A tyrosine sits on one helix of the target, a rhodanese domain-containing protein from Actinomycetes, offering its aromatic ring to a site that mixes charged and nonpolar side chains. Facing it is an 82-residue minibinder, which starts out making contact mainly through its third helix.

Target sequence: MNFFEAKLAHQTDVSDVHTALESGEPGFVLVDSRDQHAWRQGRVPGALHLREVEDSLDPAVPVVTYCWGPGCNGATKAALRLSRKGFQVREMIGGYEYWVREGLPVRTDQGTSRGEPDRLTAPAHQVECGC

Starting binder: GYSADEIIERFMEDHGMRLDAFALAEKLRQREERMRRVVERYLDDPDALARFEYLLDKAFLRALKNGGSLDAAFESAVRRFQ

Co-folded model of the target and the binder:
């Protein structure tokens, strides 16, 4: 498998994940590889918390992983670990950070909300990966 | 990581295309120079740089997925960043 075939096979983006989740039949399970504090403060609607569900995942169902964003390798490490267990895995590039910045809905303990799309020039805080 | 040259060359080879080496070198040089000028405006703003890199990465992934032009993907990323 060459580099470009590997990229297509193992990565996806927030737009495609959102479209798939809204279809009601995404064909994958979305997992959040961040720690519990990150999960509680905000997560992608429909995601499962990987640290809580990993041992119960069905290897016949493809997995999409995400973490905080481009500066965090936690989703890649989770994808490698799951792949070694026989899962088909893709990483959602951009993670939670760009999910939020593109104005997609987020789930919190208070419910679902969404912000205005970021024009991609405003400051953002990088959160260290809690992987 | 791969340089822009390596990425484009591998894409064209894998899709059965043969590249004109001169035309490829010109396209890549022009693309890299435009990227450098955009990045240099924001060298002291790591958030802006990270956002540009994300936009470019997403545009390339979508171009590969949909069979689109890498040139169009690059231009799309530059326009959104401006």
């Amino acid at each position: 498998m060459n580099f470009f075939e590997a990229k297509l096979a193992h990565q996806t983006d927030v737009s495609d994940v959102h479209t798939a989740l809204e279809s009601g039949e995404p064909g994958f399970v979305l997992v959040d590889s961040r720690d519990q504090h990150a999960w509680r403060q905000g997560r992608v609607p429909g995601a499962l918390h990987l640290r809580e569900v990993e041992d119960s995942l069905d290897p016949a169902v493809p997995v999409v992983t995400y973490c905080w964003g481009p500066g965090c390798n936690g989703a890649t490490k989770a994808a490698l670990r799951l792949s070694r267990k026989g899962f088909q895995v893709r990483e959602m590039i951009g993670g939670y950070e760009y999910w939020v910045r593109e104005g997609l809905p987020v789930r919190t303990d208070q419910g679902t909300s969404r912000g205005e799309p970021d024009r991609l020039t405003a400051p953002a805080h990088q959160v260290e990966c809690g992987c | 990581g791969y340089s822009a040259d390596e990425i484009i060359e591998r894409f064209m080879e894998d899709h059965g295309m043969r590249l004109d080496a001169f035309a490829l070198a010109e396209k890549l040089r022009q693309r890299e120079e435009r990227m450098r000028r955009v990045v240099e405006r924001y060298l002291d703003d790591p958030d802006a740089l990270a956002r540009f890199e994300y936009l470019l990465d997403k545009a390339f992934l979508r171009a590969l997925k949909n069979g689109g032009s890498l040139d169009a993907a690059f231009e799309s990323a530059v326009r959104r960043f401006q």

Every structure and every change in binding here comes from computation, not measurement. Each variant makes replacements in the best binder so far, called the incumbent.

## Variant 1

Problem: If built, would a variant changing tyrosine 2 to glutamate and lysine 65 to alanine beat the starting design at binding?

Solution: Probably not; it is predicted to fall short. Binder Lys65 lies against target Leu8 and forms a salt bridge with target Asp16, while binder Tyr2 only grazes target Phe3. The variant cannot be placed reliably. Losing the bridge is a plausible cause, though neither replacement is tested alone.

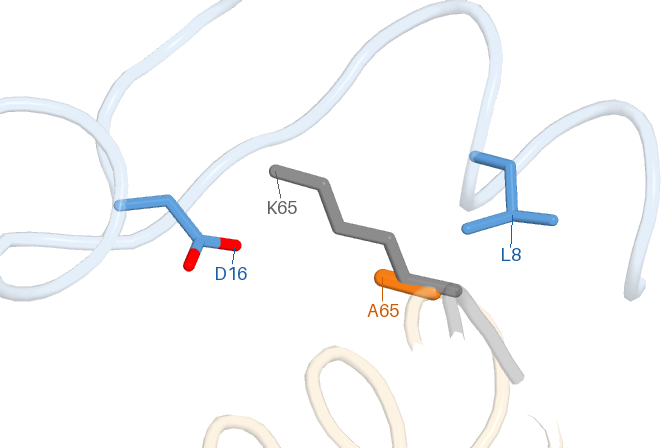
Lysine 65 to alanine, with the old side chain gray, the new one orange, and target Leu8 and Asp16 blue. The close-ups each come from a single predicted structure, whose polar contacts are dashed; the text goes by what most predictions agree on, which may be fewer bonds.

## Variant 2

Problem: In your view, does leucine 55 to glutamate make the binder stick better?

Solution: No, predicted binding is worse. Binder Leu55, on helix 3, rests against target Leu120, and with glutamate no convincing complex emerges. A charge probably suits this nonpolar neighbour poorly.

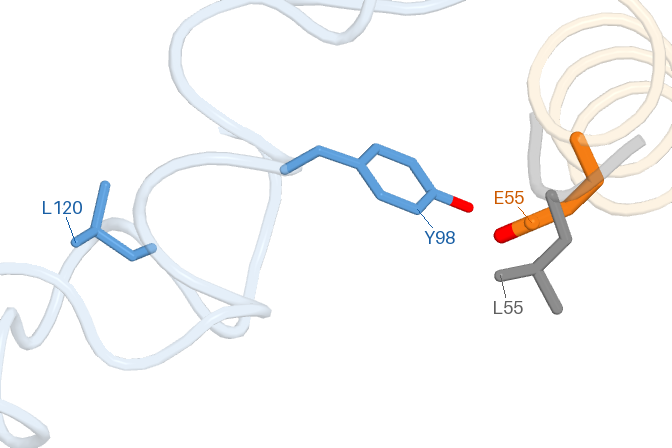
Leucine 55 to glutamate, with target Tyr98 and Leu120.

## Variant 3

Problem: Does changing isoleucine 7 to valine and aspartate 20 to glycine sacrifice binding strength?

Solution: No, predicted strength improves, and both replacements are carried forward. Neither position, in helix 1 and a loop respectively, touches the target steadily before or after. Binder Arg51 even loses its salt bridge to target Asp118, so the contacts do not explain the gain.

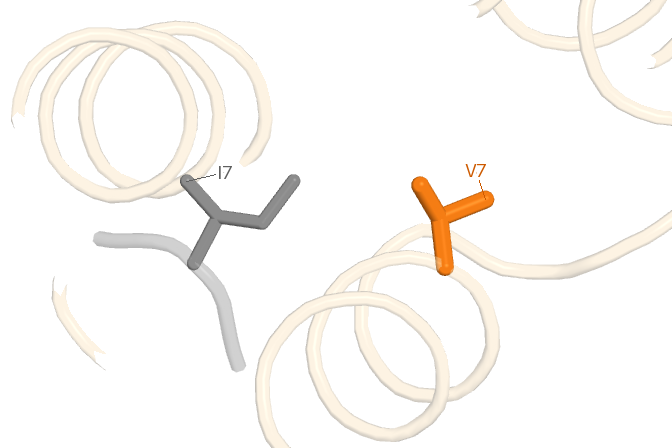
Isoleucine 7 to valine, with no target residue near enough to draw.

## Variant 4

Problem: With tyrosine 54 to valine and aspartate 57 to tyrosine, is binding increased, decreased or unchanged?

Solution: Greatly decreased, by prediction. Binder Tyr54 nestles against target Ile93, Gly94 and Tyr98 and hydrogen-bonds to target Glu102, while binder Asp57 touches target Ile93. The variant has no dependable placement. Valine may leave a gap, the new tyrosine may crowd the interface, or both.

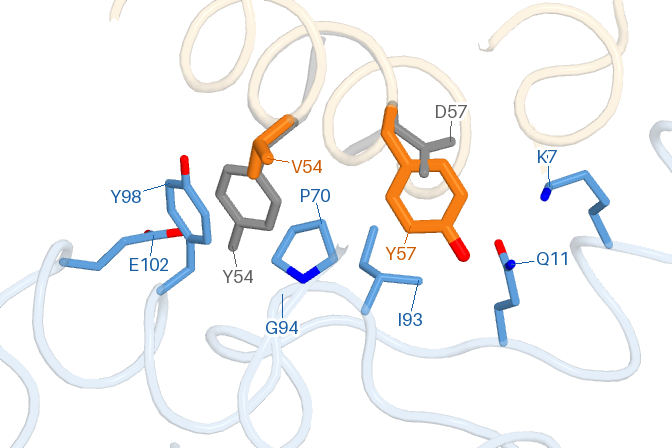
Tyrosine 54 to valine and aspartate 57 to tyrosine, with target Lys7, Ile93, Tyr98 and Glu102.

## Variant 5

Problem: What is the net effect on binding of tyrosine 54 to glutamine?

Solution: A large predicted loss. Glutamine can form hydrogen bonds, yet no credible complex results. This lone replacement suggests that the fit of the aromatic ring against target Gly94 and Tyr98 matters, and that polarity is no substitute.

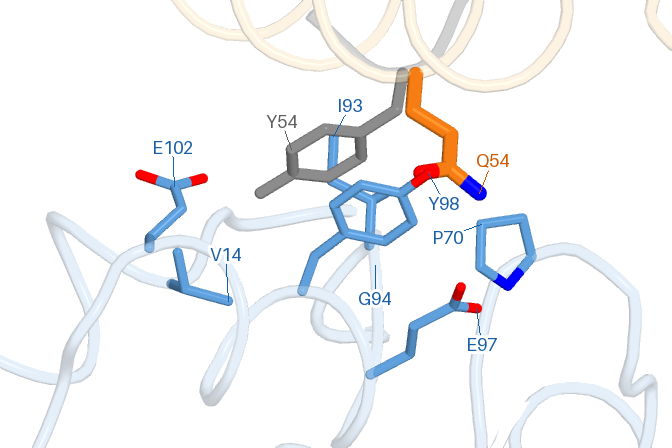
Tyrosine 54 to glutamine, with target Ile93, Gly94, Tyr98 and Glu102.

## Variant 6

Problem: Rate leucine 55 to valine: helps, hurts or neutral?

Solution: It helps predicted binding and joins the incumbent. Binder Leu55 has no steady contact by this stage, whereas Val55 meets target Thr121. Binder Arg51 and Tyr54 also reach that threonine, and the arginine regains its bridge to target Asp118. A shorter side chain that stays nonpolar may let the helix settle closer.

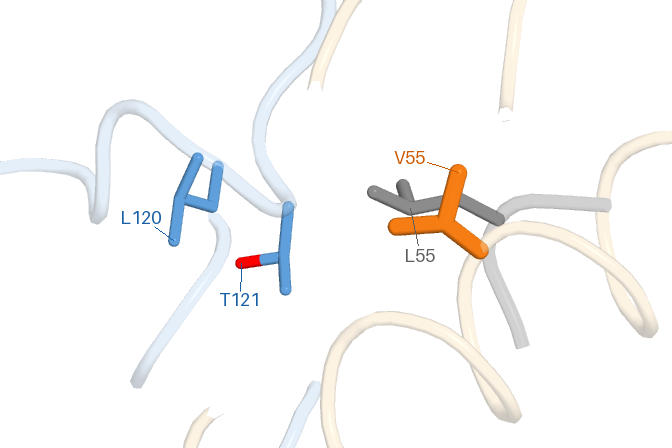
Leucine 55 to valine, with target Leu120 and Thr121.

## Variant 7

Problem: Would a variant built with aspartate 14 to isoleucine and arginine 62 to aspartate outbind the incumbent?

Solution: Probably not; it is predicted to fall far short. Binder Arg62 forms salt bridges with target Asp13 and Asp16, while binder Asp14 has no steady partner. The variant docks unreliably, plausibly because repulsion replaces attraction at position 62, although the other replacement could contribute.

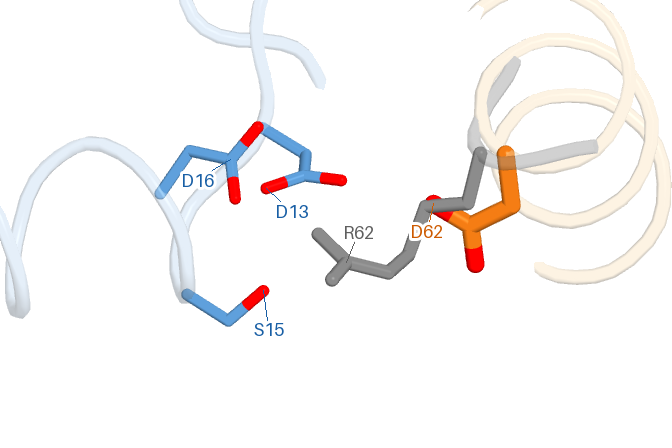
Arginine 62 to aspartate, with target Asp13, Ser15 and Asp16.

## Variant 8

Problem: Do alanine 50 to serine, leucine 61 to valine and lysine 65 to glutamate make the binder stick better?

Solution: No, modelled binding is far worse. Binder Leu61 fits among target Lys7, Gln11, Thr12 and Ile93, binder Lys65 pairs with target Asp13 and Asp16, and binder Ala50 just brushes target Tyr98. No trustworthy arrangement remains. Lost packing and reversed charge are both suspects, but cannot be separated.

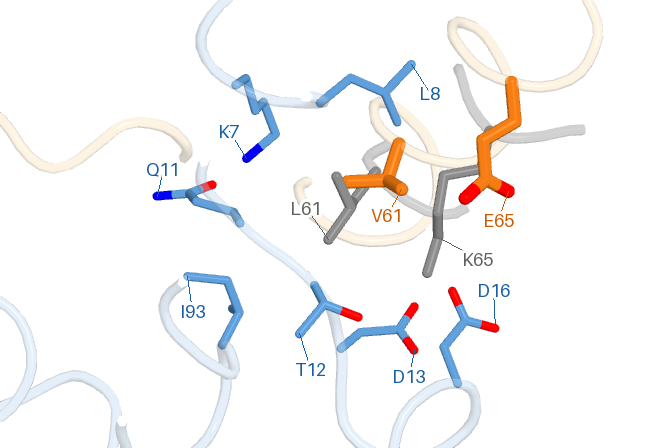
Leucine 61 to valine and lysine 65 to glutamate, with target Lys7, Asp13, Asp16 and Ile93.

## Variant 9

Problem: Does arginine 80 to glutamate sacrifice binding strength?

Solution: Yes, a great deal of predicted strength. From helix 4, binder Arg80 hydrogen-bonds to the backbone of target Leu120, Thr121 and Ala122. Arginine can donate to backbone carbonyls and glutamate cannot, which may be why the variant finds no clear position.

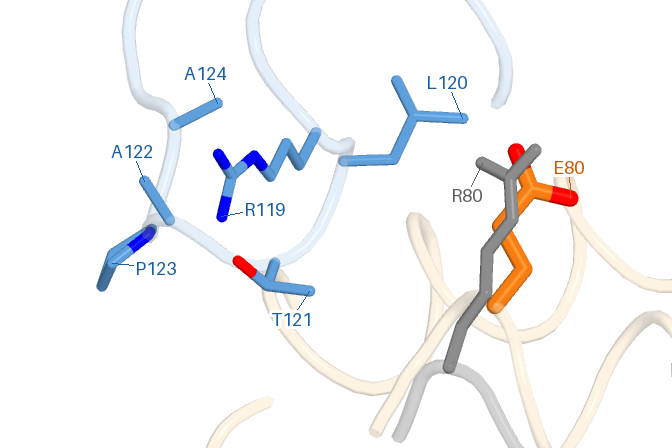
Arginine 80 to glutamate, with target Arg119 through Ala124.

## Variant 10

Problem: Do alanine 50 to leucine and arginine 80 to leucine leave binding increased, decreased or unchanged?

Solution: Decreased, in the prediction. Binder Leu80 merely skims the loop that arginine holds by hydrogen bonds. The binder shifts: its Leu50 reaches target Pro70 and its Leu19 and Ala23 gain contacts, but its Asp47 loses a salt bridge to target Arg101. The new contacts apparently do not repay the losses.

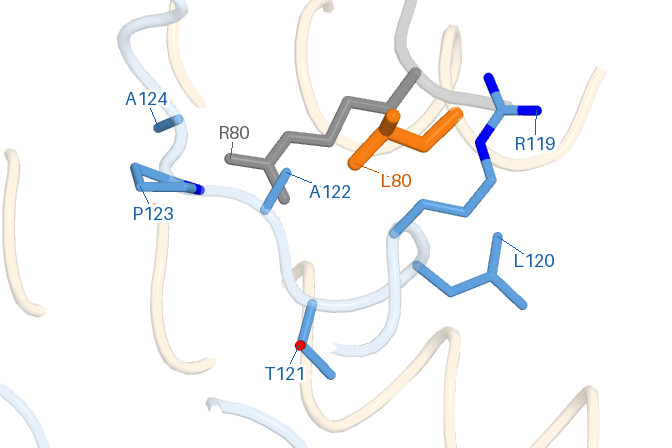
Arginine 80 to leucine, with target Arg119 through Ala124.

## Variant 11

Problem: What is the net effect of leucine 19 to arginine, alanine 23 to proline and glutamate 53 to aspartate?

Solution: A large gain in computed binding, and all three are kept. None of the old residues touches the target steadily, nor do binder Pro23 and Asp53, but Arg19 lies against target Phe3. Binder Ala21 and Phe22 now meet target Phe4, and binder Asp57 gains a backbone hydrogen bond with target Lys7. Arginine suits aromatic faces and proline may stiffen the loop, though no single replacement can take the credit.

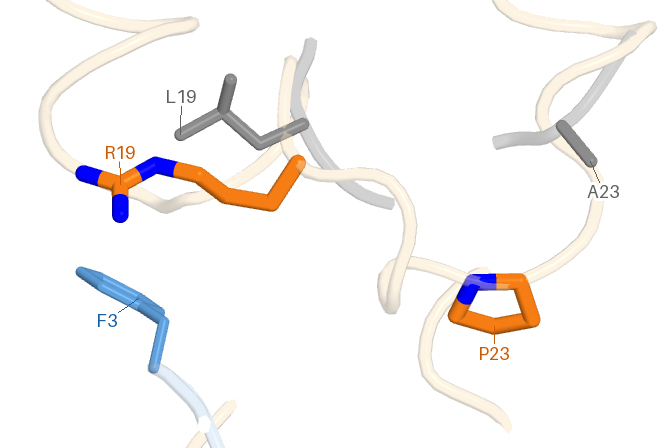
Leucine 19 to arginine and alanine 23 to proline, with target Phe3.

## Variant 12

Problem: If built, would a variant with methionine 17 to tyrosine and alanine 77 to valine beat the incumbent?

Solution: Probably not; weaker binding is expected. Neither position has a steady target contact in either design. Still, binder Tyr54 loses packing against target Glu102 and Thr121, and the backbone hydrogen bond with target Lys7 disappears. The bulkier residues may disturb the interface indirectly.

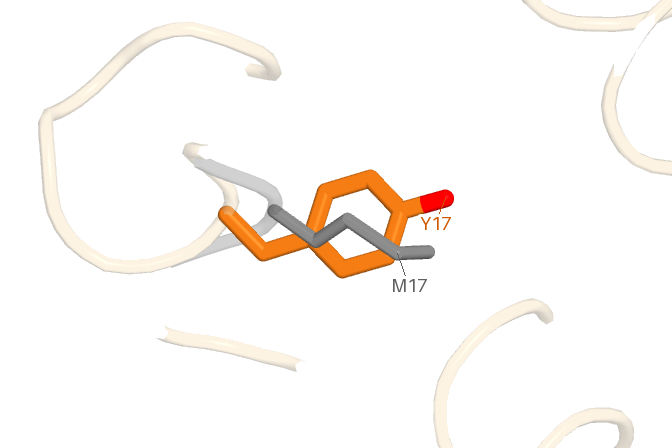
Methionine 17 to tyrosine, with no target residue close enough to show.

## Variant 13

Problem: Would you say arginine 79 to glutamate makes the binder stick better?

Solution: No, predicted binding stays roughly where it is, and the incumbent stands. Neither side chain engages the target, which probably explains why a charge reversal so costly at neighbouring binder Arg80 is tolerated here.

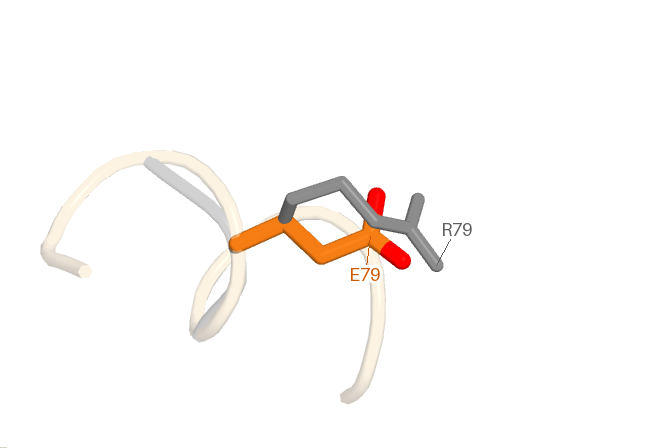
Arginine 79 to glutamate, with no target residue within drawing range.

## Variant 14

Problem: Does changing methionine 17 to tyrosine and alanine 21 to glycine sacrifice binding strength?

Solution: Yes, modelled strength drops. Without its methyl group, binder position 21 hardly reaches target Phe4. The backbone hydrogen bond with target Lys7 goes, as does the packing of binder Lys65 against target Asp16, although binder Lys58 gains packing against target Glu102. This pair alone cannot show which replacement is responsible.

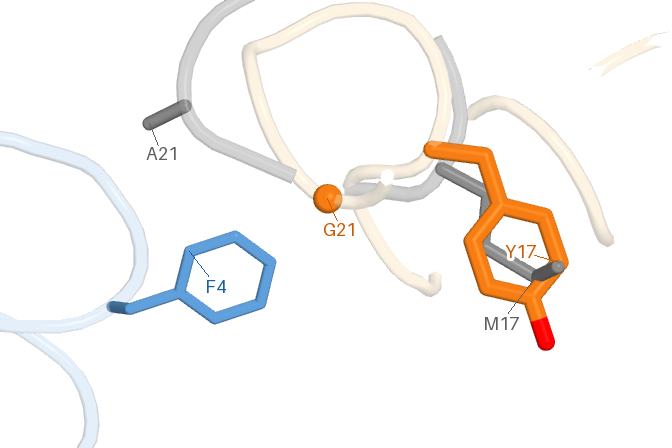
Alanine 21 to glycine and methionine 17 to tyrosine, with target Phe4.

## Variant 15

Problem: After lysine 27 to tyrosine, alanine 72 to glutamate and arginine 79 to glutamate, is binding increased, decreased or unchanged?

Solution: Decreased, as computed. Binder Tyr27, unlike the lysine, reaches target Phe3 and Phe4, and binder Pro23 also meets the latter. However, binder Arg19, Ala21 and Phe22 lose their hold on those rings, which looks like a poor trade. Positions 72 and 79 remain without steady contacts.

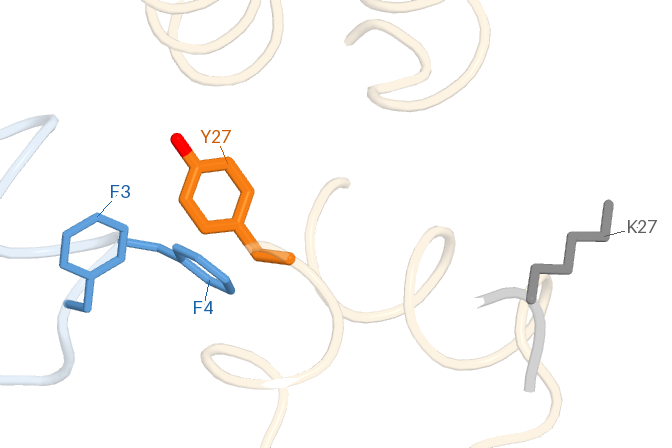
Lysine 27 to tyrosine, with target Phe3 and Phe4.

## Variant 16

Problem: What is the net effect of alanine 21 to glycine alone?

Solution: Essentially none is predicted, so alanine stays. Contact with target Phe4 fades and binder Arg80 loses its hydrogen bond to target Leu120, at little apparent cost. This points to binder Tyr17, alone or combined with glycine, as the liability in variant 14.

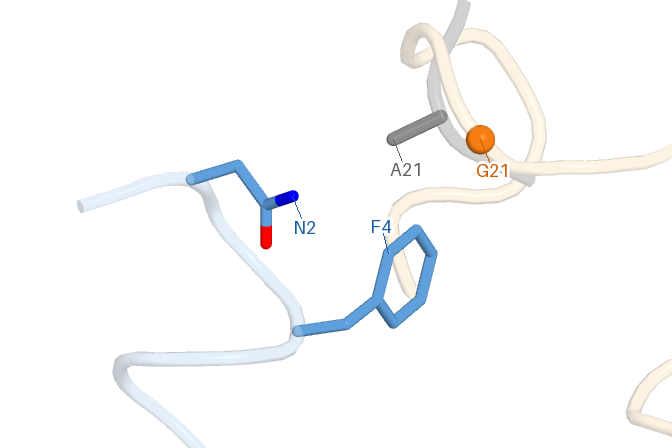
Alanine 21 to glycine, with target Asn2 and Phe4.

## Variant 17

Problem: Rate lysine 27 to tyrosine with alanine 77 to valine: helps, hurts or neutral?

Solution: It hurts predicted binding. This time neither position contacts the target steadily. Binder Phe22 and Pro23 gain contacts with target Phe3 and Phe4 respectively, but binder Ala21 leaves the latter, and binder Tyr54 loses packing against target Glu102 and Thr121. That packing also goes in variant 12, hinting at an indirect effect of the shared valine.

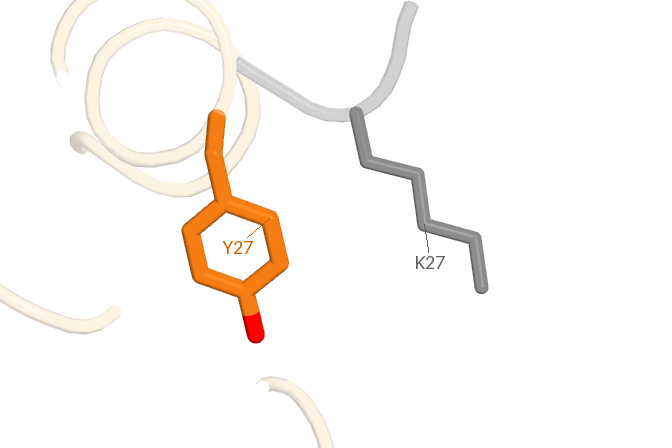
Lysine 27 to tyrosine, with no target residue near enough to appear.

## Variant 18

Problem: Would a variant with aspartate 57 to glutamate, leucine 70 to alanine and arginine 80 to methionine outbind the incumbent?

Solution: Probably not; it is expected to fall far short. Binder Glu57 keeps the salt bridge to target Lys7 but not the backbone hydrogen bond. Binder Ala70 cannot reach target Phe4 as leucine does, and binder Met80 makes none of arginine's hydrogen bonds. Binder Arg19, Ala21 and Phe22 lose their contacts too, so the blame may be shared.

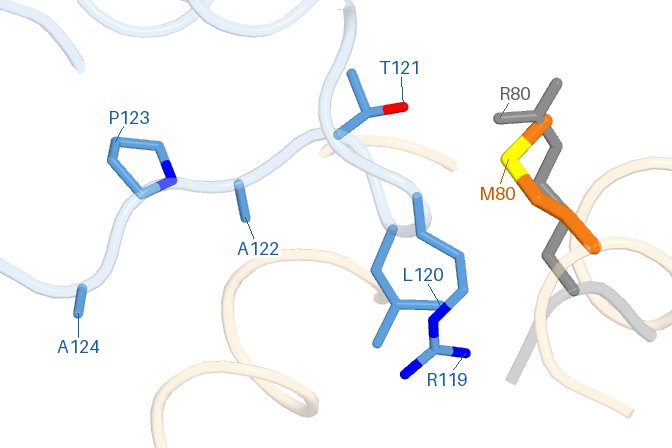
Arginine 80 to methionine, with target Arg119 through Ala124.

## What the target wants

The best design is variant 11, predicted to bind far better than the start. It carries isoleucine 7 to valine, leucine 19 to arginine, aspartate 20 to glycine, alanine 23 to proline, glutamate 53 to aspartate and leucine 55 to valine.

Final binder: GYSADEVIERFMEDHGMRRGAFPLAEKLRQREERMRRVVERYLDDPDALARFDYVLDKAFLRALKNGGSLDAAFESAVRRFQ

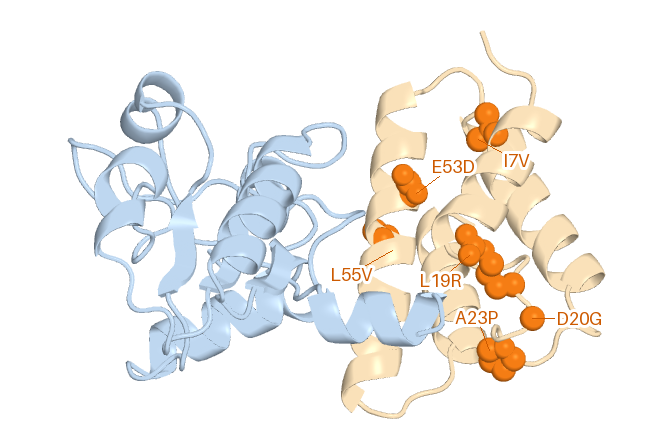
The whole final complex, with the target pale blue, the binder pale orange and side chains that differ from the start as orange spheres.

The predictions favor an interface carried by binder helix 3. It needs tyrosine at 54 against target Tyr98 and Glu102, and compact, nonpolar valine at 55 against target Thr121. Combined replacements suggest, less directly, keeping aspartate at 57 by target Lys7, leucine at 61 for packing, and positive charges at 62 and 65 facing target Asp13 and Asp16. Binder Arg51 and Lys58 add salt bridges, but are untested.

On the flanks, the predictions favor arginine at 80, bonding to the backbone of target Leu120 through Ala122, and binder Arg19, Phe22 and Leu70 covering target Phe3 and Phe4. They disfavor acids at binder positions 55, 62, 65 and 80, losing the ring at 54, and nonpolar substitutes at 80. Extra bulk at 17, 27 or 77, tried only in combination, also appears best avoided.